A helical minibinder against a DUF4878 domain-containing protein

The starting design is a 66-residue minibinder whose two helices and connecting loop lie against a mostly helical face of a DUF4878 domain-containing protein from an unclassified Anaerobiospirillum. All structures and changes in binding described here come from computation on modelled complexes, not from measurement.

Target sequence: MLSKFKTLCAGLIMAVTVVACGGGSTPEETAKNYIEAVVASDLEAVVATVNIPDESKREDIKGKLGMLIASFQDKIQKNEGFDKYEIKDVVIKDNEATLTVISTFKNGETNSDDLRLIKVDGKWLINLKRKSSGLFDTRNSAPMEPPAPVEDPQ

Starting binder sequence: NILEIFKIIEEIFEKIGELFEKRLKKMLYDDEETDPEDTRRLERAFNAYRIILRSFRAFVKSYKNQ

Computed backbone of the complex, before any changes:
């Protein structure tokens, strides 16, 4: 029983790790997986880096992520190609983290993307919740949105 | 002149693209549930915008090459 159970569990763990390869052991690793997947236009790889606690929302989130990928791909084309990325300002507190991904294009233009991450079952995933803890409210970057500037605390 | 008009039109398209990106990020990162029909409407508008922008840029490139 124990040896057969250990063999079954090892096989199951291998299958699970193959399916869930988007999340990393550090926030930086997940951010790397994210930006590399966006640059590669790999929607499934991007989805794998995101925490989706409600599976009924997966298709809707995937559609939105697909549009964000397309937007970034248009920026790559406008700016003569993708050059490099850099991960900066990593802050980790408990099971939450924030960081900034700076992308540089071949014409010297840049793109800055602030990510929030949450640790789930030992892996870091991108956290889509707007303001879960209040500790890292870096989402005040003023994207076009109805009342975000009105609610700007500073 | 016509080339200055093309530059103004390109700047307008750029601002429209920024508005789409802001709306997409809001719908993705908002804690509130997004109605899937709103997502589909935004997707249709975004795809139409991208087709128009590509056509405009191709036209401008063709014009400049004459």
């Amino acid at each position: 029983m124990l040896s057969k159970f250990k063999t079954l569990c090892a096989g199951l763990i291998m299958a699970v790790t193959v399916v869930a390869c988007g999340g990393g052991s550090t926030p930086e690793e997940t951010a790397k997986n994210y930006i590399e997947a966006v640059v590669a236009s790999d929607l499934e790889a991007v989805v794998a880096t995101v925490n989706i606690p409600d599976e009924s929302k997966r298709e809707d989130i995937k559609g939105k992520l697909g549009m964000l990928i397309a937007s970034f791909q248009d920026k790559i084309q406008k700016n003569e190609g993708f050059d490099k990325y850099e991960i900066k300002d990593v802050v980790i507190k408990d099971n939450e983290a924030t960081l900034t991904v700076i992308s540089t294009f071949k014409n010297g233009e840049t793109n800055s993307d602030d990510l929030r991450l949450i640790k789930v079952d030992g892996k870091w995933l991108i956290n889509l919740k707007r303001k879960s803890s209040g500790l890292f409210d870096t989402r005040n970057s003023a994207p076009m949105e109805p009342p975000a500037p009105v609610e700007d605390p500073q | 002149n016509i080339l200055e008009i093309f530059k103004i039109i390109e700047e307008i398209f750029e601002k429209i693209g920024e508005l789409f990106e802001k709306r997409l990020k809001k719908m993705l990162y908002d804690d509130e549930e997004t109605d899937p029909e709103d997502t589909r409407r935004l997707e249709r508008a975004f795809n139409a915008y991208r087709i128009i922008l590509r056509s405009f840029r191709a036209f401008v490139k063709s014009y400049k090459n004459q």

From the binder's first helix, L24, L28 and Y29 cover a nonpolar patch formed by target L65, M67, L68 and L128, while E14 and E21 pair with target K78 and K75. In the loop, E33 pairs with target K57 and T34 hydrogen-bonds to target K64. The second helix lays F46 across target M67, A70 and S71, and pairs R50 with target D74. Each candidate carries substitutions in the binder and is compared with the reference, the best design so far.

The first candidate, L42W, enlarges a second-helix leucine that only grazes target M67. It is predicted to bind more weakly. The tryptophan rests on M67, but binder F46 loses target A70, so the bulky ring may disturb its neighbour's fit.

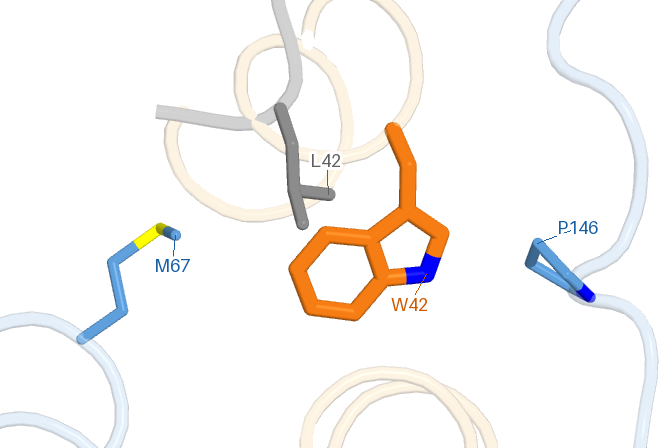
L42W near target M67 and P146, with the old side chain gray, the new one orange and target residues blue. Dashes in these pictures mark polar contacts in a single prediction; the discussion ignores those that don't recur across predictions.

E21N + R57Y replaces the partner of target K75 and a second-helix arginine that brushes target K78. Predicted affinity falls. Asparagine only skims target L68 and S71, and tyrosine adds little. Losing the K75 salt bridge is a plausible cost, even though binder E10 now pairs with K78.

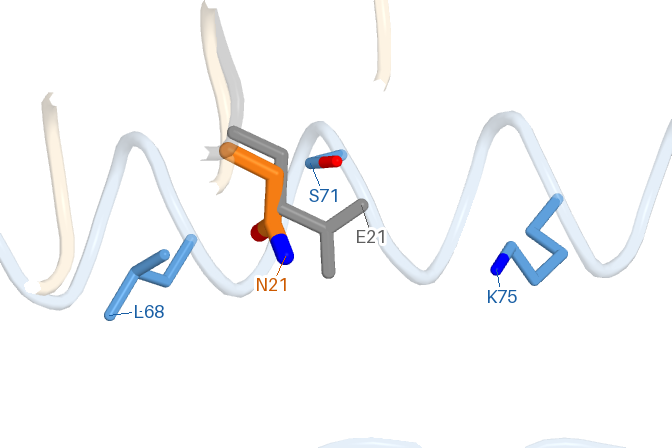
E21N beside target L68, S71 and K75.

K22F + T39R + E43L + F46Y changes a lysine without lasting contact, the threonine that meets target D60 and K64, and two residues lying on target M67. The predicted effect is strongly negative. The model cannot place this binder reliably, leaving no contacts from which to assign blame.

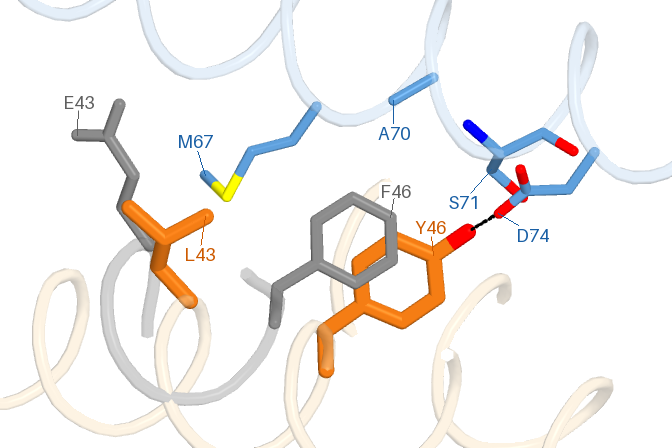
F46Y and E43L with target M67, A70, S71 and D74.

K22W + M27D + T39H + E43Y revisits three of those positions and adds M27, whose backbone hydrogen-bonds to target K64. This candidate is predicted to bind more weakly. Tryptophan reaches target P146, tyrosine stays on M67, and binder D30 and D31 gain salt bridges. However, position 27 loses its hydrogen bond to K64 and position 39 its bond to target D60, which may outweigh those gains.

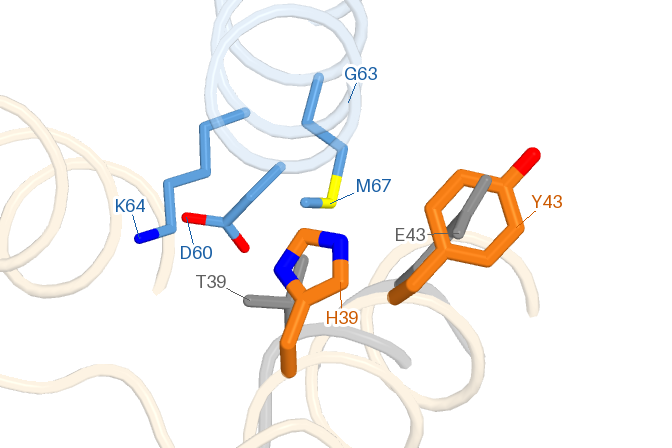
T39H and E43Y with target D60, G63, K64 and M67.

E10D shortens a first-helix glutamate that has no steady partner. Predicted affinity is essentially unchanged. The aspartate pairs with target K78 while binder E14 gives up that pairing, so one salt bridge seems simply to replace another. The substitution is not kept.

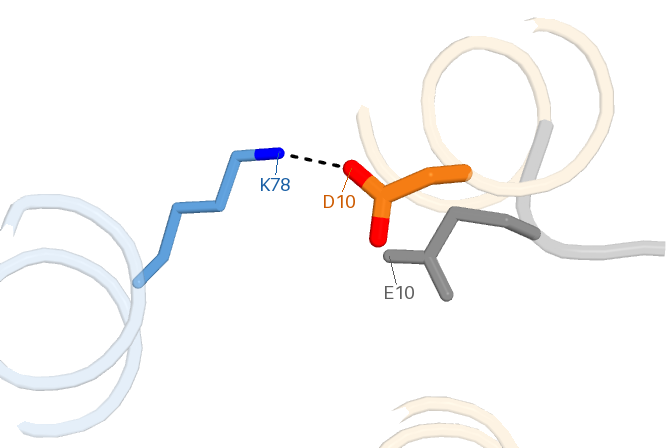
E10D beside target K78.

E10D + K26R + D30E + A45S repeats that change, alters two more positions without steady contacts, and lengthens a loop aspartate that grazes target L128 and R130. The predicted effect is positive, and this becomes the reference. D10 again takes over K78, while R26, E30 and S45 hold no steady contact. Since E10D alone is neutral, the other substitutions presumably contribute, but the contacts do not show how.

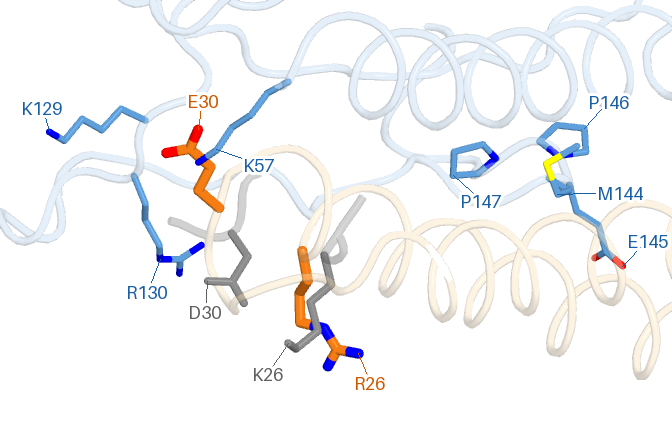
K26R and D30E with target K57, K129, R130 and the stretch from M144 to P147.

F46Y adds a hydroxyl to the ring spanning target M67, A70 and S71. Predicted affinity falls. The binder shifts, and the tyrosine hydrogen-bonds to target D74 and keeps S71 but leaves M67 and A70. The new polar bond apparently does not repay the lost nonpolar contact.

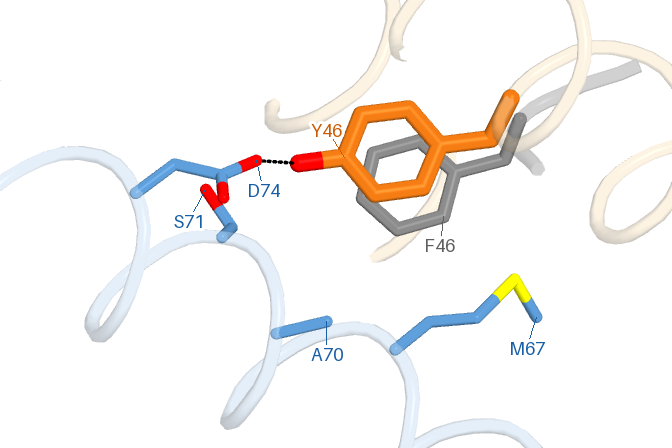
F46Y with target M67, A70, S71 and D74.

L28D + T39S changes the leucine nestled among target K64, L65 and L128, and trims the threonine at target D60 and K64. The pair is predicted to bind more weakly. Serine keeps the D60 bond, but aspartate finds no stable partner, and in the shifted complex binder M27 and T34 lose their bonds to K64. A carboxylate probably suits the nonpolar niche poorly, though it is not tested alone.

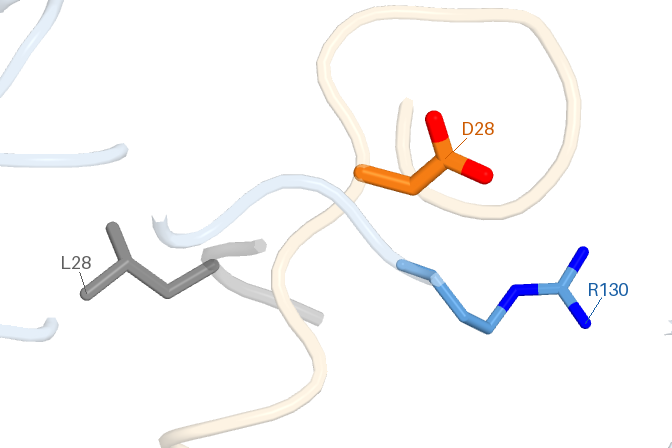
L28D and target R130, with the old binder superimposed on the new pose.

E21Y puts an aromatic ring in place of the partner of target K75. The predicted effect is negative. Tyrosine lies against L68 and K75 and hydrogen-bonds to target D113, but the binder moves and M27 loses its bond to K64. Both neutral replacements of E21 give up the salt bridge, suggesting that its charge matters.

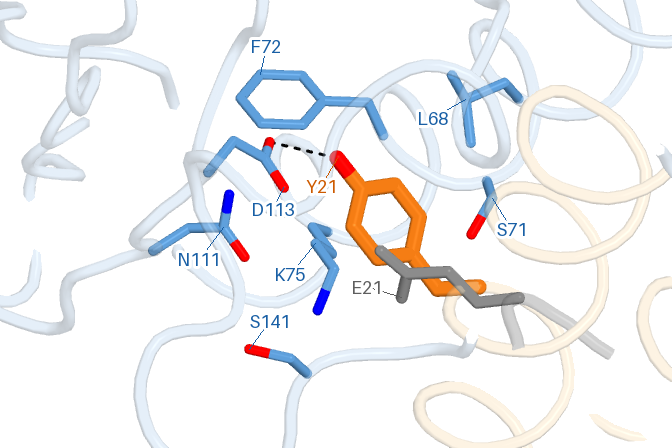
E21Y among target L68, S71, F72, K75, N111 and D113.

K25F + S45A removes a lysine that, in the reference, pairs with target D113, and restores alanine at a position without steady contact. Predicted affinity falls sharply. Neither new residue engages the target, the binder shifts, and K78 passes from D10 back to E14. Loss of the D113 pairing is a likely cause, although reversing part of the earlier gain may contribute.

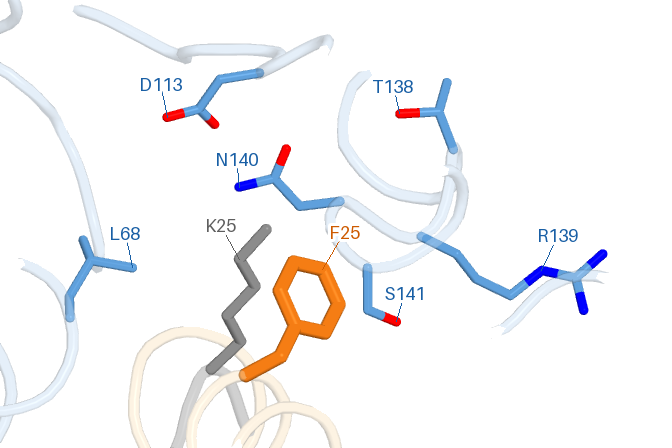
K25F with target L68, D113 and the stretch from T138 to S141.

E14D shortens the glutamate resting against target K78. The model predicts no appreciable change, and the reference stands. The binder shifts and the aspartate forms a salt bridge with K78, which suggests that this lysine accepts several arrangements of nearby acids about equally.

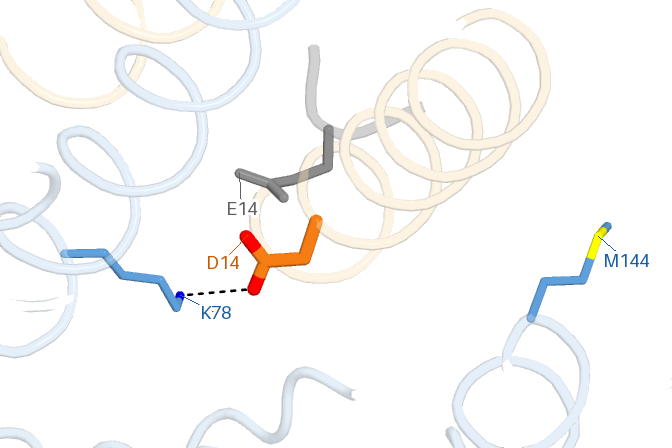
E14D with target K78 and M144.

Y29W + R50H enlarges the ring on target L128 and replaces the arginine that touches A70 and pairs with D74. This candidate is predicted to bind much more weakly. Tryptophan keeps L128 and adds a backbone hydrogen bond with target R116, while histidine offers D74 only a hydrogen bond. Binder R54 takes over the salt bridge, but M27 loses its K64 bond and F46 leaves S71. Either substitution could be driving this rearrangement.

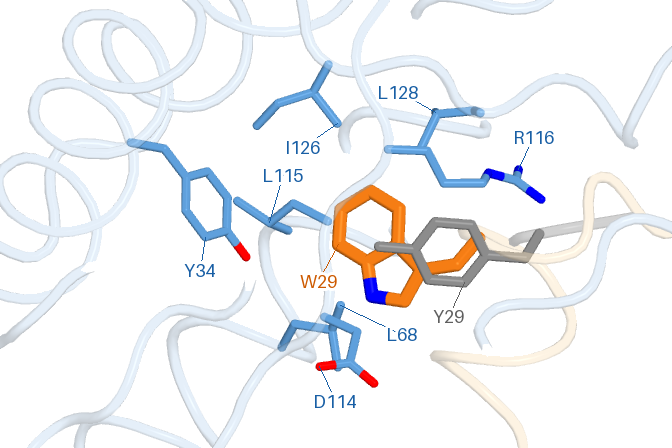
Y29W near target L115, R116 and L128, with the old binder superimposed on the new pose.

E14D + L28K + Y29D + E30V shortens the acid at target K78, puts charges on both residues covering target L128, and changes a loop residue without steady contact. The predicted effect is strongly negative, and no dependable binding arrangement emerges. E14D is neutral alone, so charging the nonpolar pair is a reasonable suspect, though unproven.

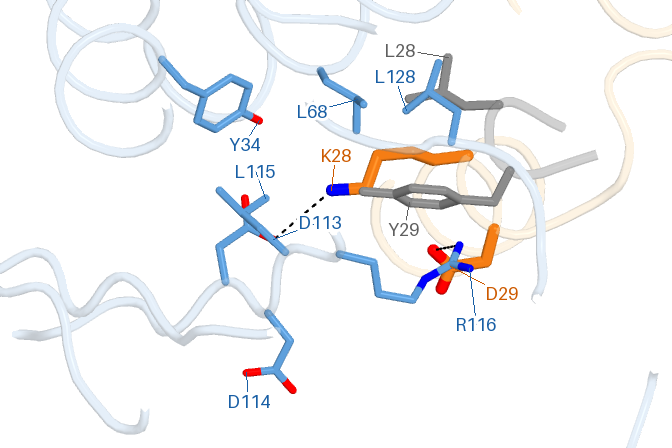
L28K and Y29D with target L68, D113, R116 and L128.

F46M + R50E changes both second-helix residues that touch target A70, including the partner of D74. Predicted affinity falls. Methionine holds only M67, and glutamate brings a like charge close to D74. Binder R54 again steps in, but the binder slides, losing hydrogen bonds to target K64 and D60. Repulsion and reduced packing probably both play a part.

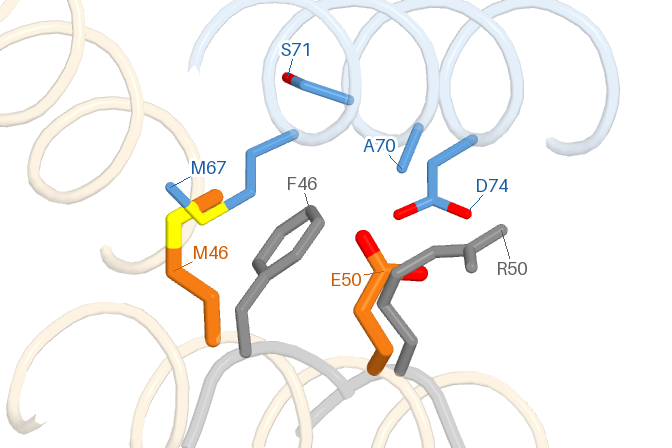
R50E and F46M with target M67, A70, S71 and D74.

Y29F removes the hydroxyl from the ring on target L128. It is predicted to bind more weakly. Phenylalanine keeps L128 and also touches target R130, but the binder shifts and M27, T34 and T39 all lose interactions with K64. That loosening may be the cost, although the contacts do not explain why the hydroxyl matters.

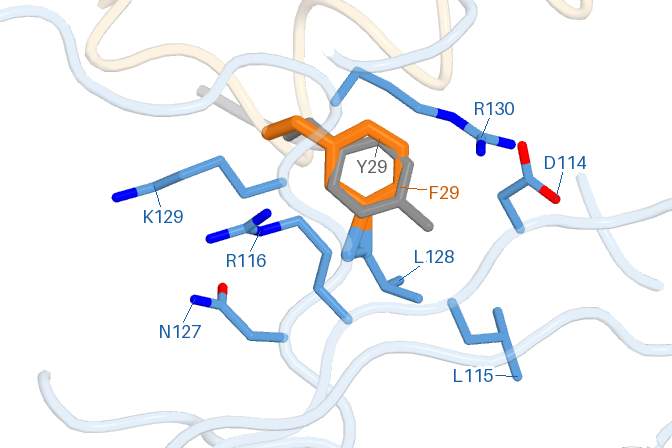
Y29F with target R116, N127, L128, K129 and R130.

L24D places an acid where leucine lies on target M67 and L68. Predicted affinity rises, and the substitution joins the reference. Aspartate keeps both contacts, adds target K64 and hydrogen-bonds to the backbone of L68, while binder F46 lets go of S71. The new bond and the nearby positive lysine may explain how a small acid fits beside nonpolar side chains.

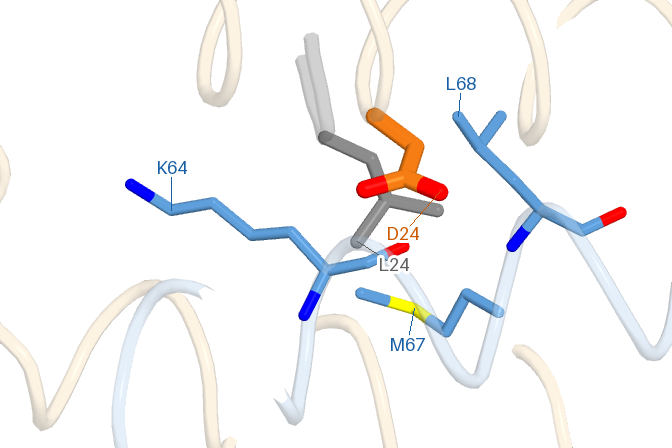
L24D with target K64, M67 and L68.

E33D + L53M shortens the loop acid that touches and pairs with target K57, and changes a second-helix leucine without steady contact. The pair is predicted to bind more tightly and is carried forward. Aspartate preserves the salt bridge, and methionine reaches target D74. The flexible methionine may usefully extend the interface, but neither substitution is tested separately.

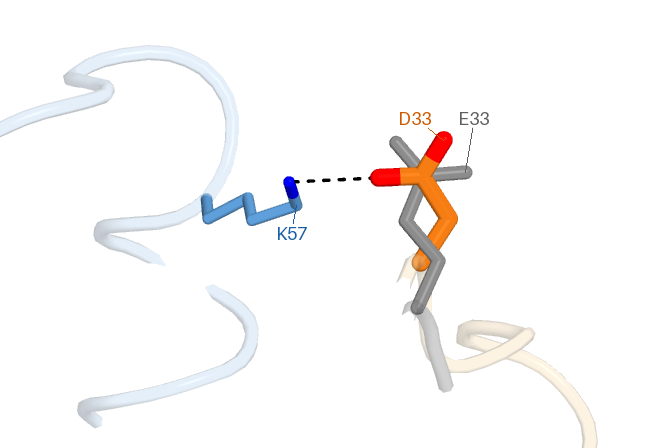
E33D beside target K57.

This last reference is the best design, combining E10D + L24D + K26R + D30E + E33D + A45S + L53M. Its interface is confidently modelled, and it is predicted to bind much more tightly than the starting design.

Final binder sequence: NILEIFKIIDEIFEKIGELFEKRDKRMLYEDEDTDPEDTRRLERSFNAYRIIMRSFRAFVKSYKNQ

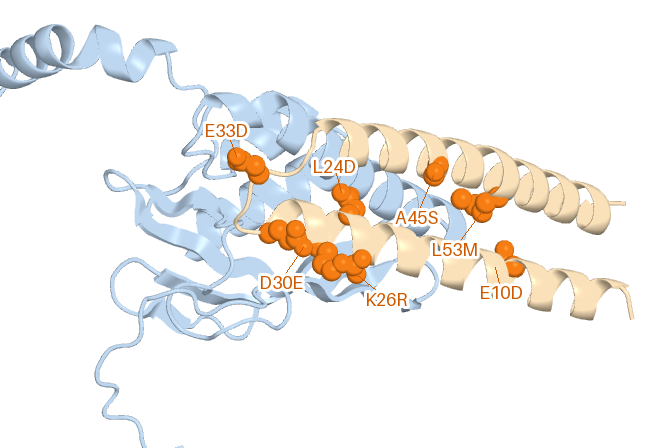
The final complex, with the target pale blue, the binder pale orange and side chains that differ from the start as orange spheres.

For this target, the predictions favor a compact nonpolar centre ringed by complementary charges. On the binder, that means leucine at 28 and tyrosine at 29 over target L128, and phenylalanine at 46 on target M67 and A70. Position 24 does better with aspartate, hydrogen-bonded to the target backbone, than with leucine. Around the centre, the favored design offers acids at 10 or 14 to target K78, at 21 to K75 and at 33 to K57, with lysine at 25 for target D113 and arginine at 50 for D74. Methionine at 53 may add useful packing.

The predictions also favor preserving the hydrogen bonds from binder M27 and T34 to target K64, and from T39 to target D60, which many weaker candidates disrupt. They argue against tryptophan at 42, tyrosine at 46, phenylalanine at 29 and neutral residues at 21. On the evidence of combined substitutions only, charges at 28 or 29 and loss of the basic side chains at 25 or 50 are also best avoided.